# Mutating a minibinder against a PIN domain protein

The target is a PIN domain-containing protein from Verrucomicrobiota.

Target sequence: MSYWDTSAPVKLYVMEADSAQFQGLTARGVPLVIARIARYEAHAAFRRRETEGSLPPGETAVLLPDILTDIAAGKIVVQADDAEVEKRFGEVMERCHSQTPPVFVRTNDALHIASALVAGEKEFVTADGRQHAAAVLMRLAVLP

Starting minibinder: SYEEEFKEVFKEQEEVQKEYFKIEKESKEKGDTPESREKMDELWREYRKLNRKLKRLFFKMQQ

Here is the predicted structure of the unmutated complex.
């Protein structure tokens, strides 16, 4: 399987300049793993795009059920938030903050990285460059 | 095969995206028209249709 932070699976549902890049990664047929918070983040990501005008009015009400249906059907696997995720989160925070210069990872970014580590996934798919440094520090292979 | 079908649908979707962004760029330069807005809405719906098809193929390939 391959771990996808929320910025990446959103690209499978929206038409943006880099959407084809993420869509092409699914040509391998490798199942996706996401964090539990990805449901909330996808909702926010669609709604923000709608507000900014990069999605048609009302499109969040279509896209959000679409991704939630895929999750409910088990076609997108969710890594549970558990004690192991919390433990790995602490390790991510310590590793990032102890760098010179420090990597000030955001809470949700560290949750994604921790979730990928607990899921045992080595591939970390993201459209967000801010997570790149933290993911590399935790020895994840960042895609694309 | 599912992989071959995926490649064909993906190529079709890329063409829809290219046309959408071409019209969007022209609209920013020359102003929106009802015709350009209607065409962009049509292309968005086609893009979404192809997305659903690519998603179905993706899940079939996971077997």

Nothing here was measured in a lab: all structures and binding effects are computational predictions.

## 1. Q17E+K55F+F58T

Q17E+K55F+F58T was predicted to impair binding relative to the starting design, which served as the template. On the binder's first helix, Glu17 still touched target Met15 but lacked the glutamine's hydrogen bond to the backbone of target Glu16. On the second helix, Phe55 traded a salt bridge with target Asp70 for broader packing. Binder Phe58 had covered target Thr26, Gly29, Val30 and Leu32, whereas the small threonine reached only Thr26. Any of these losses could have contributed, and the template stayed as it was.

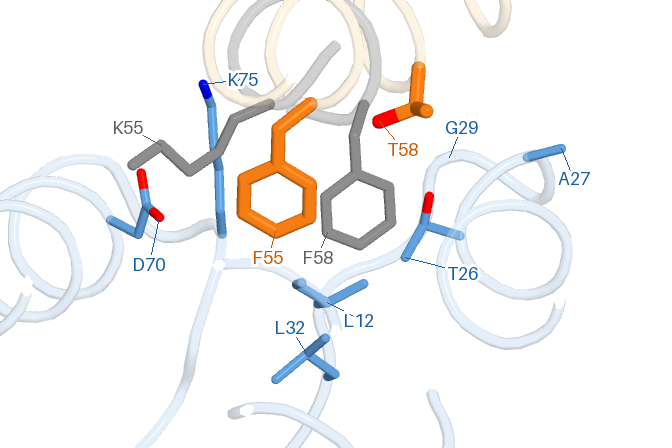
K55F and F58T near target Leu12, Thr26, Leu32 and Asp70, with old side chains in gray, new ones in orange and target residues in blue. In every panel, a dashed line is a polar contact in that particular model; the text counts only contacts that most of the models share.

## 2. Y47F

The Y47F mutant's predicted grip on the target was looser than the template's. Binder Tyr47, on the second helix, had packed against target Val14 and Met15 and hydrogen-bonded to the Val14 backbone. Phenylalanine kept the packing and added target Tyr13, but had no hydroxyl to make the bond. Binder Gln17 also lost its backbone hydrogen bond. The hydroxyl probably helped anchor the binder to this loop, and Tyr47 was retained.

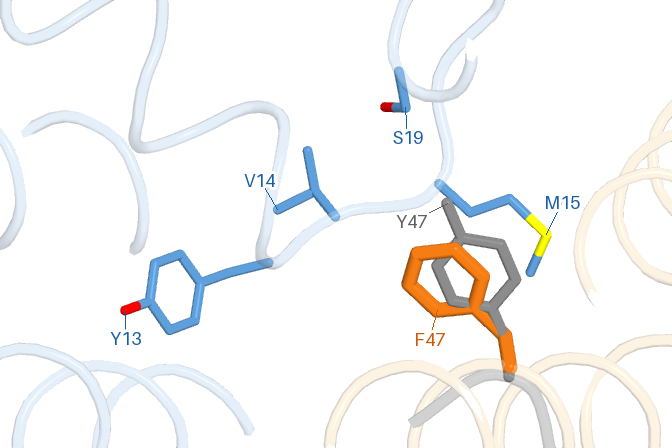
Y47F beside target Tyr13, Val14 and Met15.

## 3. K55H

Modelled engagement of the target was essentially unchanged by K55H. Histidine gave up the lysine's salt bridge to target Asp70, instead hydrogen-bonding to the backbone of target Leu12 and packing against Leu12 and Tyr13. Nearby, binder Arg52 formed a salt bridge with target Asp66. Gains and losses seem to have cancelled, so the template kept its lysine.

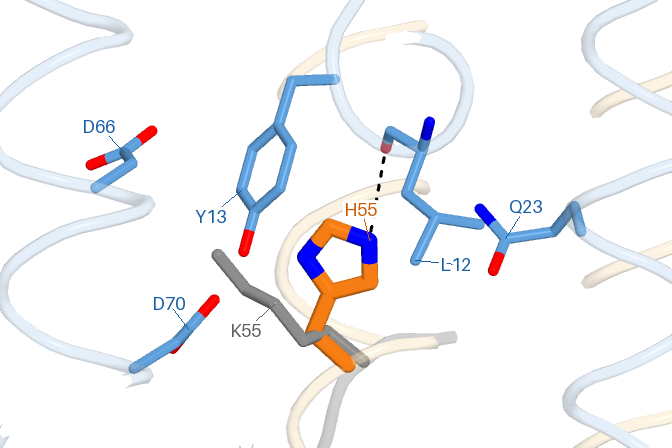
K55H among target Leu12, Tyr13, Asp66 and Asp70.

## 4. L54N+F58Y+F59H

For L54N+F58Y+F59H, the prediction was a severe impairment. In the template, binder Leu54 rested on target Gln23, binder Phe58 on the patch from Thr26 to Leu32, and binder Phe59 on Asp70 and Lys75. The mutant could not be placed reliably on the target, so its contacts could not be read. Making three neighboring hydrophobic side chains more polar may have undermined this end of the second helix. None of the mutations was kept.

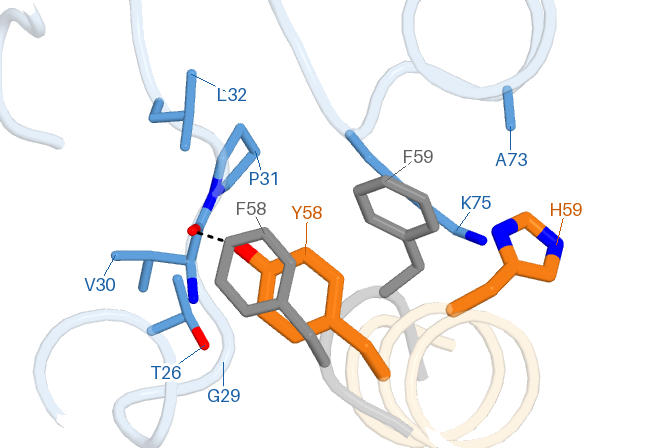
F58Y and F59H with target Thr26, Val30, Leu32 and Lys75.

## 5. Y20V

The Y20V mutant was expected to hold the target less tightly than the template. Valine still touched target Met15, as the tyrosine on the first helix had, but surrounding contacts thinned: binder Phe21 came off Met15, Trp44 stopped packing on target Glu59, and Leu54 left target Gln23. A short, branched side chain probably supported this region less well than an aromatic ring. Tyr20 stayed.

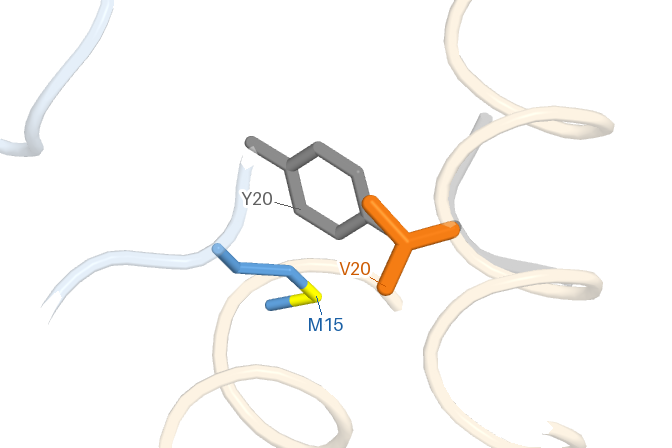
Y20V next to target Met15.

## 6. W44H

With W44H, computed engagement persisted at about the template's level. Binder Trp44, on the second helix, had packed against target Met15, Leu55, Pro56 and Glu59 and hydrogen-bonded to Glu59. Histidine kept only Met15 and Pro56, and binder Tyr47 lost its backbone hydrogen bond. The contacts do not explain why this cost so little, though the tryptophan's full bulk was apparently dispensable. The template was unchanged.

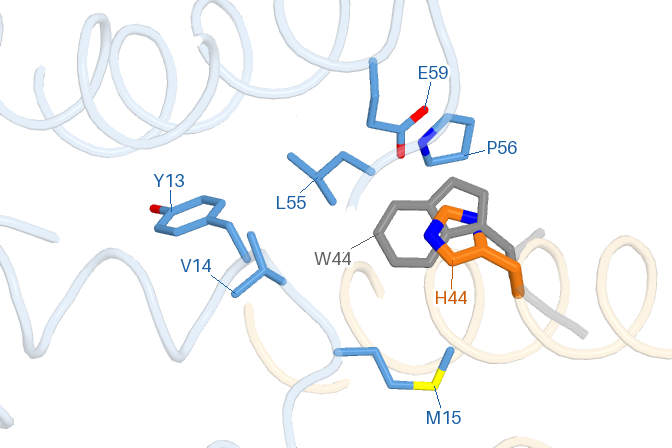
W44H near target Met15, Leu55, Pro56 and Glu59.

## 7. F58H+F59Y+Q62M

F58H+F59Y+Q62M came out as a probable impairment in the prediction. Binder His58 hydrogen-bonded to the backbone of target Val30 but lost the phenylalanine's packing on Val30 and Leu32. Binder Tyr59 shifted from target Asp70 to Ala73 while keeping Lys75, and binder Met62 added target Val30 and Lys75 to the glutamine's contact with Pro31. Reduced hydrophobic cover at position 58 is a plausible cause, although the three mutations were not separated. The set was dropped.

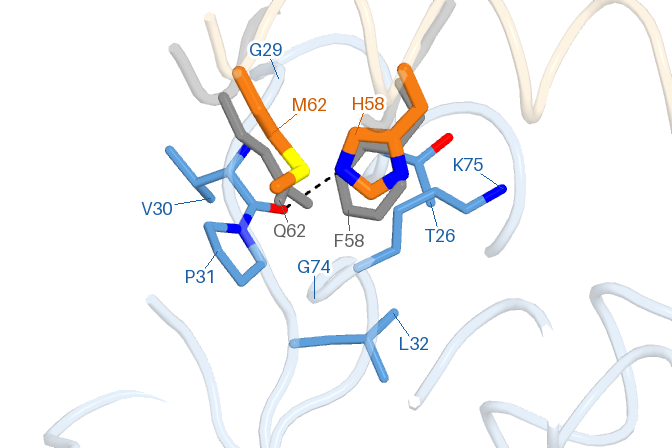
F58H and Q62M around target Thr26, Val30, Pro31, Leu32 and Lys75.

## 8. F21L

The F21L mutant's modelled hold on the target was weaker than the template's. Binder Phe21, on the first helix, had lain against target Met15 and Glu16, while leucine merely grazed Ala17. Hydrophobicity alone was apparently insufficient, and this loop seemed to need the ring's reach and flat face. Phe21 remained.

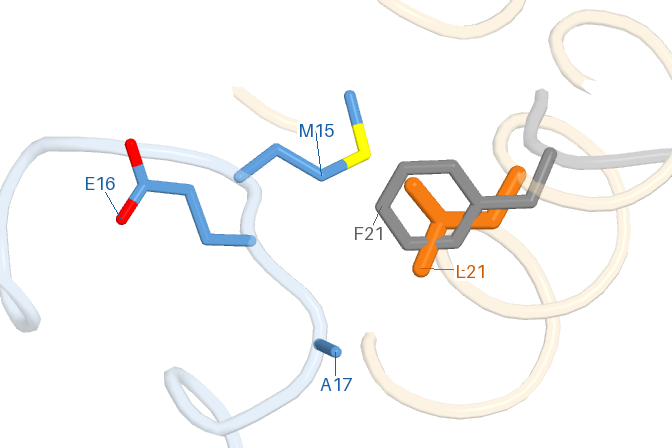
F21L beside target Met15, Glu16 and Ala17.

## 9. W44Y

Predicted engagement of the target intensified with W44Y. Like the tryptophan, tyrosine packed on target Pro56 and Glu59 and hydrogen-bonded to Glu59, but it no longer touched Met15 or Leu55. Elsewhere, binder Glu14 gained contact with target Ala20, and binder Asn51 lost its hydrogen bond to target Gln23. Tyrosine may have offered a better-fitting ring while preserving the bond that histidine had missed, though the contacts alone do not establish this. The mutant became the template.

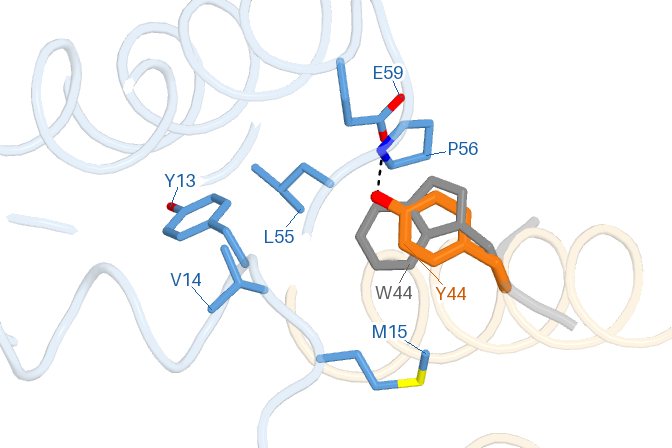
W44Y near target Met15, Leu55, Pro56 and Glu59.

## 10. K55R

K55R was a predicted improvement on the new template. Binder Lys55 had packed on target Tyr13 and paired with Asp70. Arginine kept both, adding a salt bridge to target Asp66 and a hydrogen bond to the Leu12 backbone. Its broad guanidinium group can serve several acceptors at once, which probably suited these aspartates on neighboring helical turns. Binder Gln13 and Tyr47 also gained hydrogen bonds to target Gln23. K55R joined W44Y in the template.

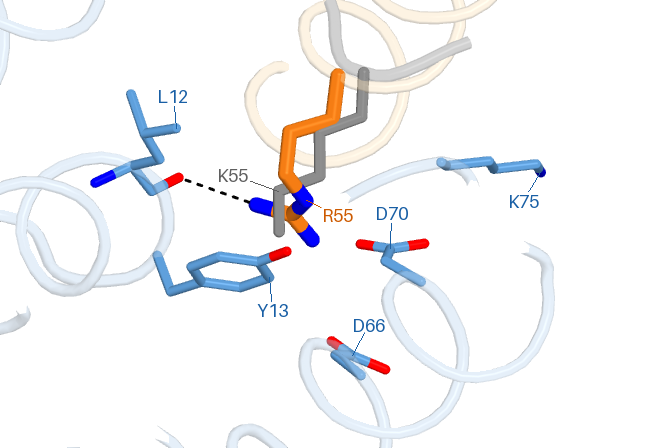
K55R among target Leu12, Tyr13, Asp66 and Asp70.

## 11. F6L

The F6L mutant's computed grip was looser than before. Binder Phe6, near the start of the first helix, had packed on target Thr26 and Ala27, but leucine made no lasting contact with the target. Binder Phe58 also slipped off target Gly29 and Val30, suggesting that the two rings supported each other over this patch. The template kept Phe6.

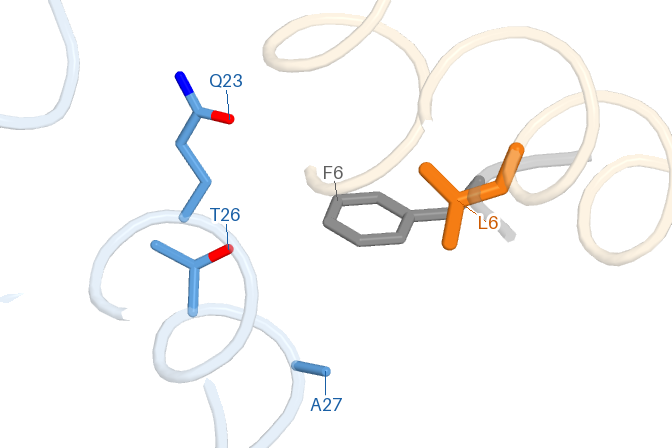
F6L near target Gln23, Thr26 and Ala27.

## 12. Q17I+Y20H+K53Q

Engagement by the Q17I+Y20H+K53Q mutant waned sharply in the model. Binder Ile17 packed on target Met15 and Ala20, but its side chain could not replace the glutamine's hydrogen bond to the Glu16 backbone. Binder His20 still touched target Met15, and position 53 had no stable target contact before or after. Farther off, binder Tyr47 and Arg55 lost hydrogen bonds to target Gln23 and Leu12, respectively, although Arg55 gained one to Asp66. Altering two neighbors of Met15 together may have been costly, but the contacts do not account for so large a drop. The mutant was set aside.

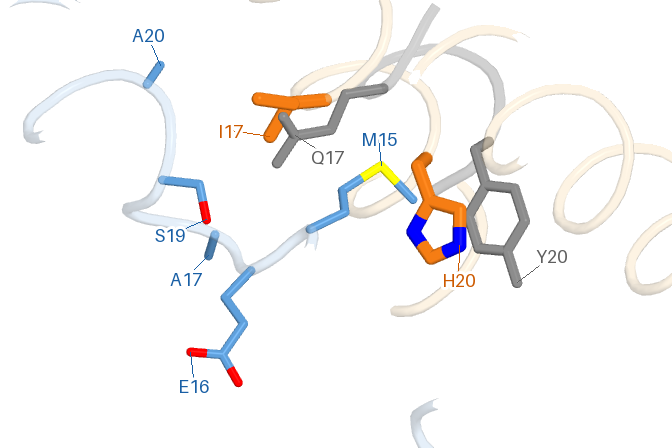
Q17I and Y20H around target Met15, Glu16 and Ala20.

## 13. F10L+R52H+Q62M

The prediction for F10L+R52H+Q62M was an improvement. Binder Leu10 kept the phenylalanine's contacts with target Ala20 and Gln23 but not Gly24, and nearby binder Lys7 settled against target Ala27. Binder His52, like the arginine, only brushed target Asp66. At the binder's C-terminal end, Met62 lay on target Gly74 and Lys75, where glutamine had touched Pro31. Hydrogen bonds also rearranged, with binder Asn51 regaining target Gln23 and binder Arg55 switching from the Leu12 backbone to that of Asp66.

Methionine's flexible, nonpolar chain may have suited the hydrocarbon stem of target Lys75, but Q62M had also appeared in mutant 7, and no single mutation can take the credit. All three entered the template.

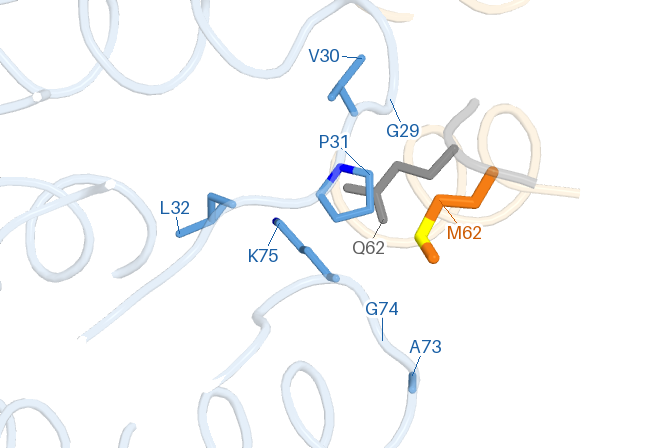
Q62M near target Pro31, Gly74 and Lys75.

## 14. E14D

The E14D mutant's expected grip was no tighter or looser than the template's. Both glutamate and the shorter aspartate, on the binder's first helix, packed against target Ala20. With no salt bridge or hydrogen bond at stake, the extra length seemed to matter little. Glu14 was left in place.

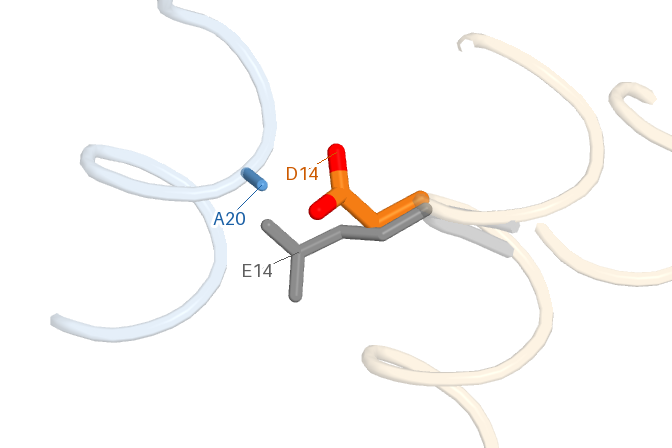
E14D beside target Ala20.

## 15. E3R+Q17S+F59Y

Modelled engagement held roughly steady with E3R+Q17S+F59Y. Binder Glu3 had formed a salt bridge with target Arg28, and arginine packed there instead, bringing like charges together. Binder Ser17 kept target Met15 but lost the hydrogen bond to the Glu16 backbone. Binder Tyr59 retained packing on target Ala73 and Lys75 and hydrogen-bonded to Asp70. That new bond may have offset the losses, or the lost bonds may have mattered little. The template did not change.

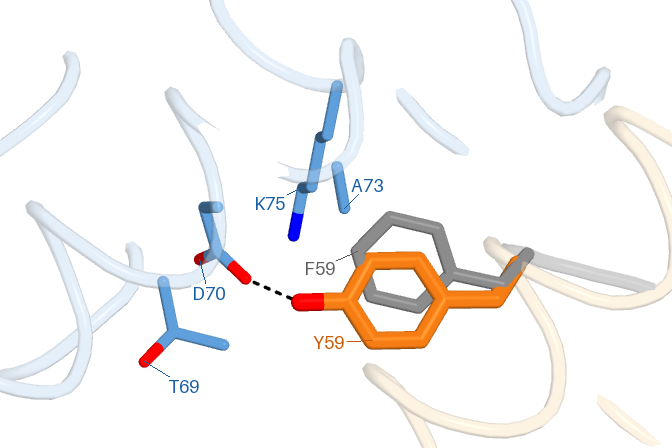
F59Y near target Asp70, Ala73 and Lys75.

## 16. E3D+N51L+M62W

E3D+N51L+M62W was computed to be a probable impairment. The shorter Asp3 on the binder no longer reached target Arg28. Binder Leu51 packed on target Tyr13 but gave up the asparagine's hydrogen bonds to Gln23 and the Leu12 backbone. Binder Trp62 touched target Pro31 and Gly74, leaving Lys75. Placing a nonpolar side chain among polar partners at position 51 is one likely cost, although it was not tested alone. Nothing was carried forward.

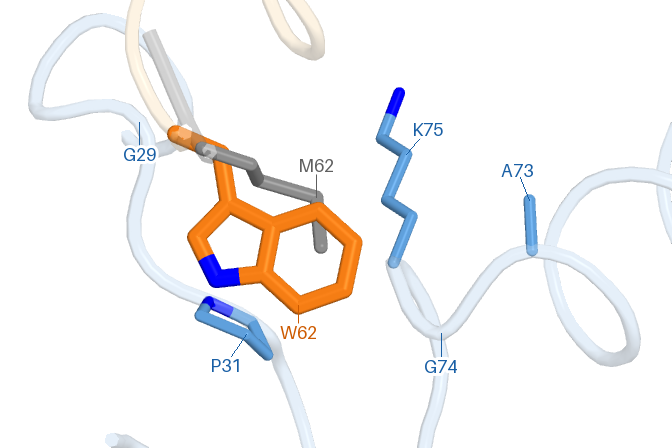
M62W around target Pro31, Gly74 and Lys75.

## 17. E14N

The E14N mutant was predicted to grip about as firmly as the template. Asparagine touched target Ala20 just as glutamate had. Together with E14D, this suggested that neither the charge nor the full length of binder Glu14 was important opposite a small, neutral alanine. The glutamate stayed.

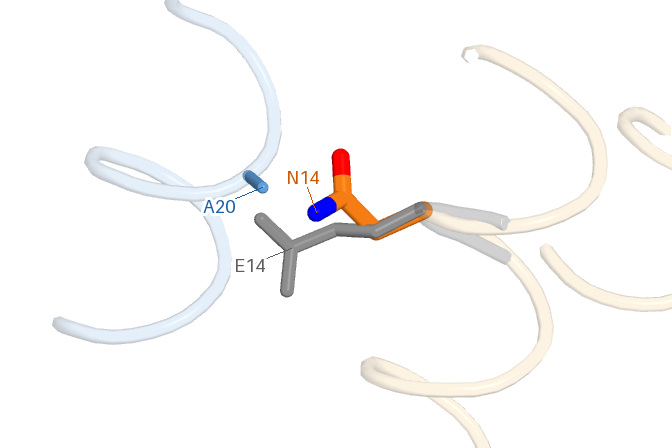
E14N beside target Ala20.

## 18. L54F

Computed engagement of the target weakened with L54F. Binder Leu54 had made only glancing contact with target Gln23, whereas phenylalanine packed against both Gln23 and Leu12. Around it, binder Gln13 and Tyr47 replaced Asn51 as hydrogen-bond partners of target Gln23, while binder Lys7 and Leu10 lost target Ala27 and Ala20, respectively. The larger ring may have gained its contacts by nudging the first helix out of position. Leu54 was kept.

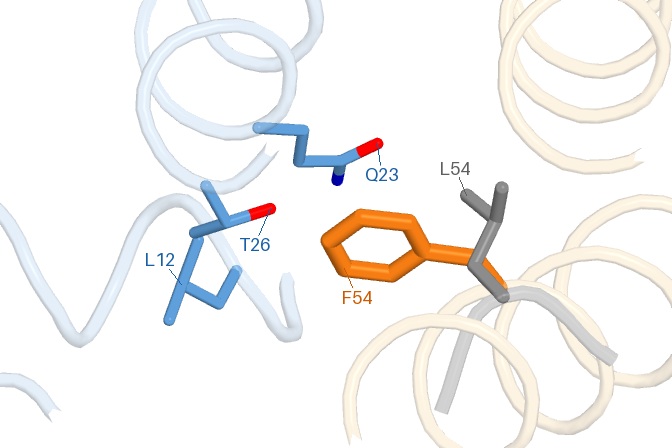
L54F among target Leu12, Gln23 and Thr26.

## 19. H52R+L54K+F58I

H52R+L54K+F58I was modelled as an impairment. Binder Arg52 lost the histidine's faint contact with target Asp66. Binder Lys54 packed on and hydrogen-bonded to target Gln23, while binder Asn51 lost its bond to that residue. Binder Ile58 kept target Lys75 but uncovered Thr26, Gly29 and Val30. Lost cover at position 58 would fit mutants 1 and 7, though here too other mutations came along. The template stood.

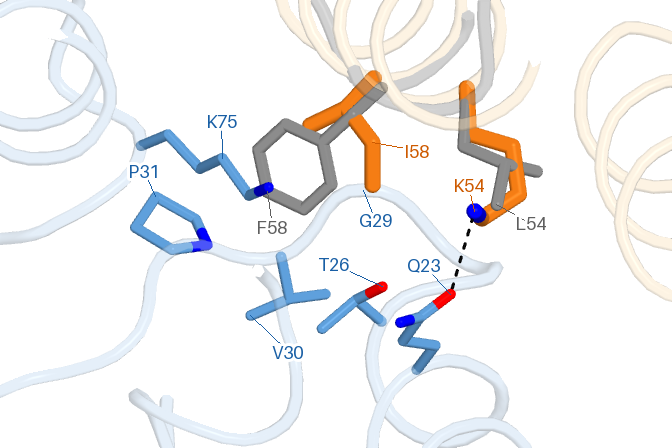
F58I and L54K near target Gln23, Thr26, Val30 and Lys75.

## The best design and what the target wants

The best design was mutant 13, carrying F10L+W44Y+R52H+K55R+Q62M. Its predicted binding was far better than the starting design's, and its interface was modelled with confidence.

Final sequence: SYEEEFKEVLKEQEEVQKEYFKIEKESKEKGDTPESREKMDELYREYRKLNHKLRRLFFKMMQ

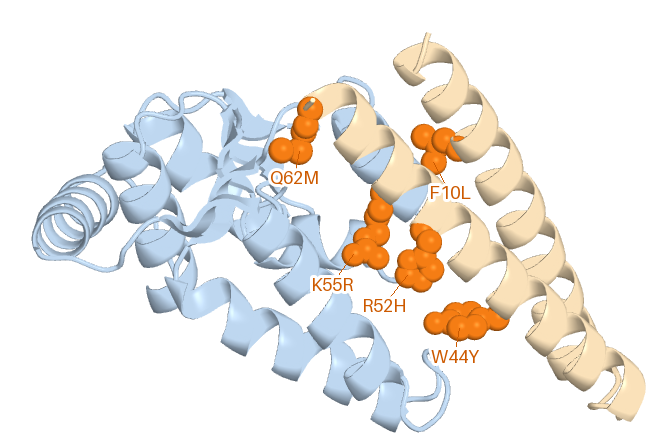
The final complex, with the target in pale blue, the binder in pale orange and side chains that differ from the start as orange spheres.

Around the target's Met15 loop, the predictions favored aromatic rings at binder positions 20, 21 and 47, with tyrosine at 47 to hydrogen-bond to the target Val14 backbone. Binder Gln17 added another backbone bond, although one mutant lost it without a net penalty. Near target Thr26 to Val30, they favored phenylalanine at binder positions 6 and 58. The evidence for position 58 was less direct, since it was only ever changed alongside other residues.

Toward the target's acidic residues, the predictions favored binder Tyr44 against Glu59 and binder Arg55 spanning Asp66 and Asp70, each an improvement on its own. Binder Arg48, never mutated, paired with target Glu59 and Asp66, and binder Asn51 supplied hydrogen bonds to target Leu12 and Gln23. Binder Phe59 and Met62 covered the loop around target Lys75. Met62 was favored as part of a set with Leu10 and His52, while binder position 14 tolerated both polar replacements tried.

The changes to avoid, on these predictions, were swapping the rings at binder positions 6, 20 or 21 for smaller aliphatic side chains, removing the Tyr47 hydroxyl, enlarging Leu54 to phenylalanine, and making positions 54, 58 and 59 more polar all at once.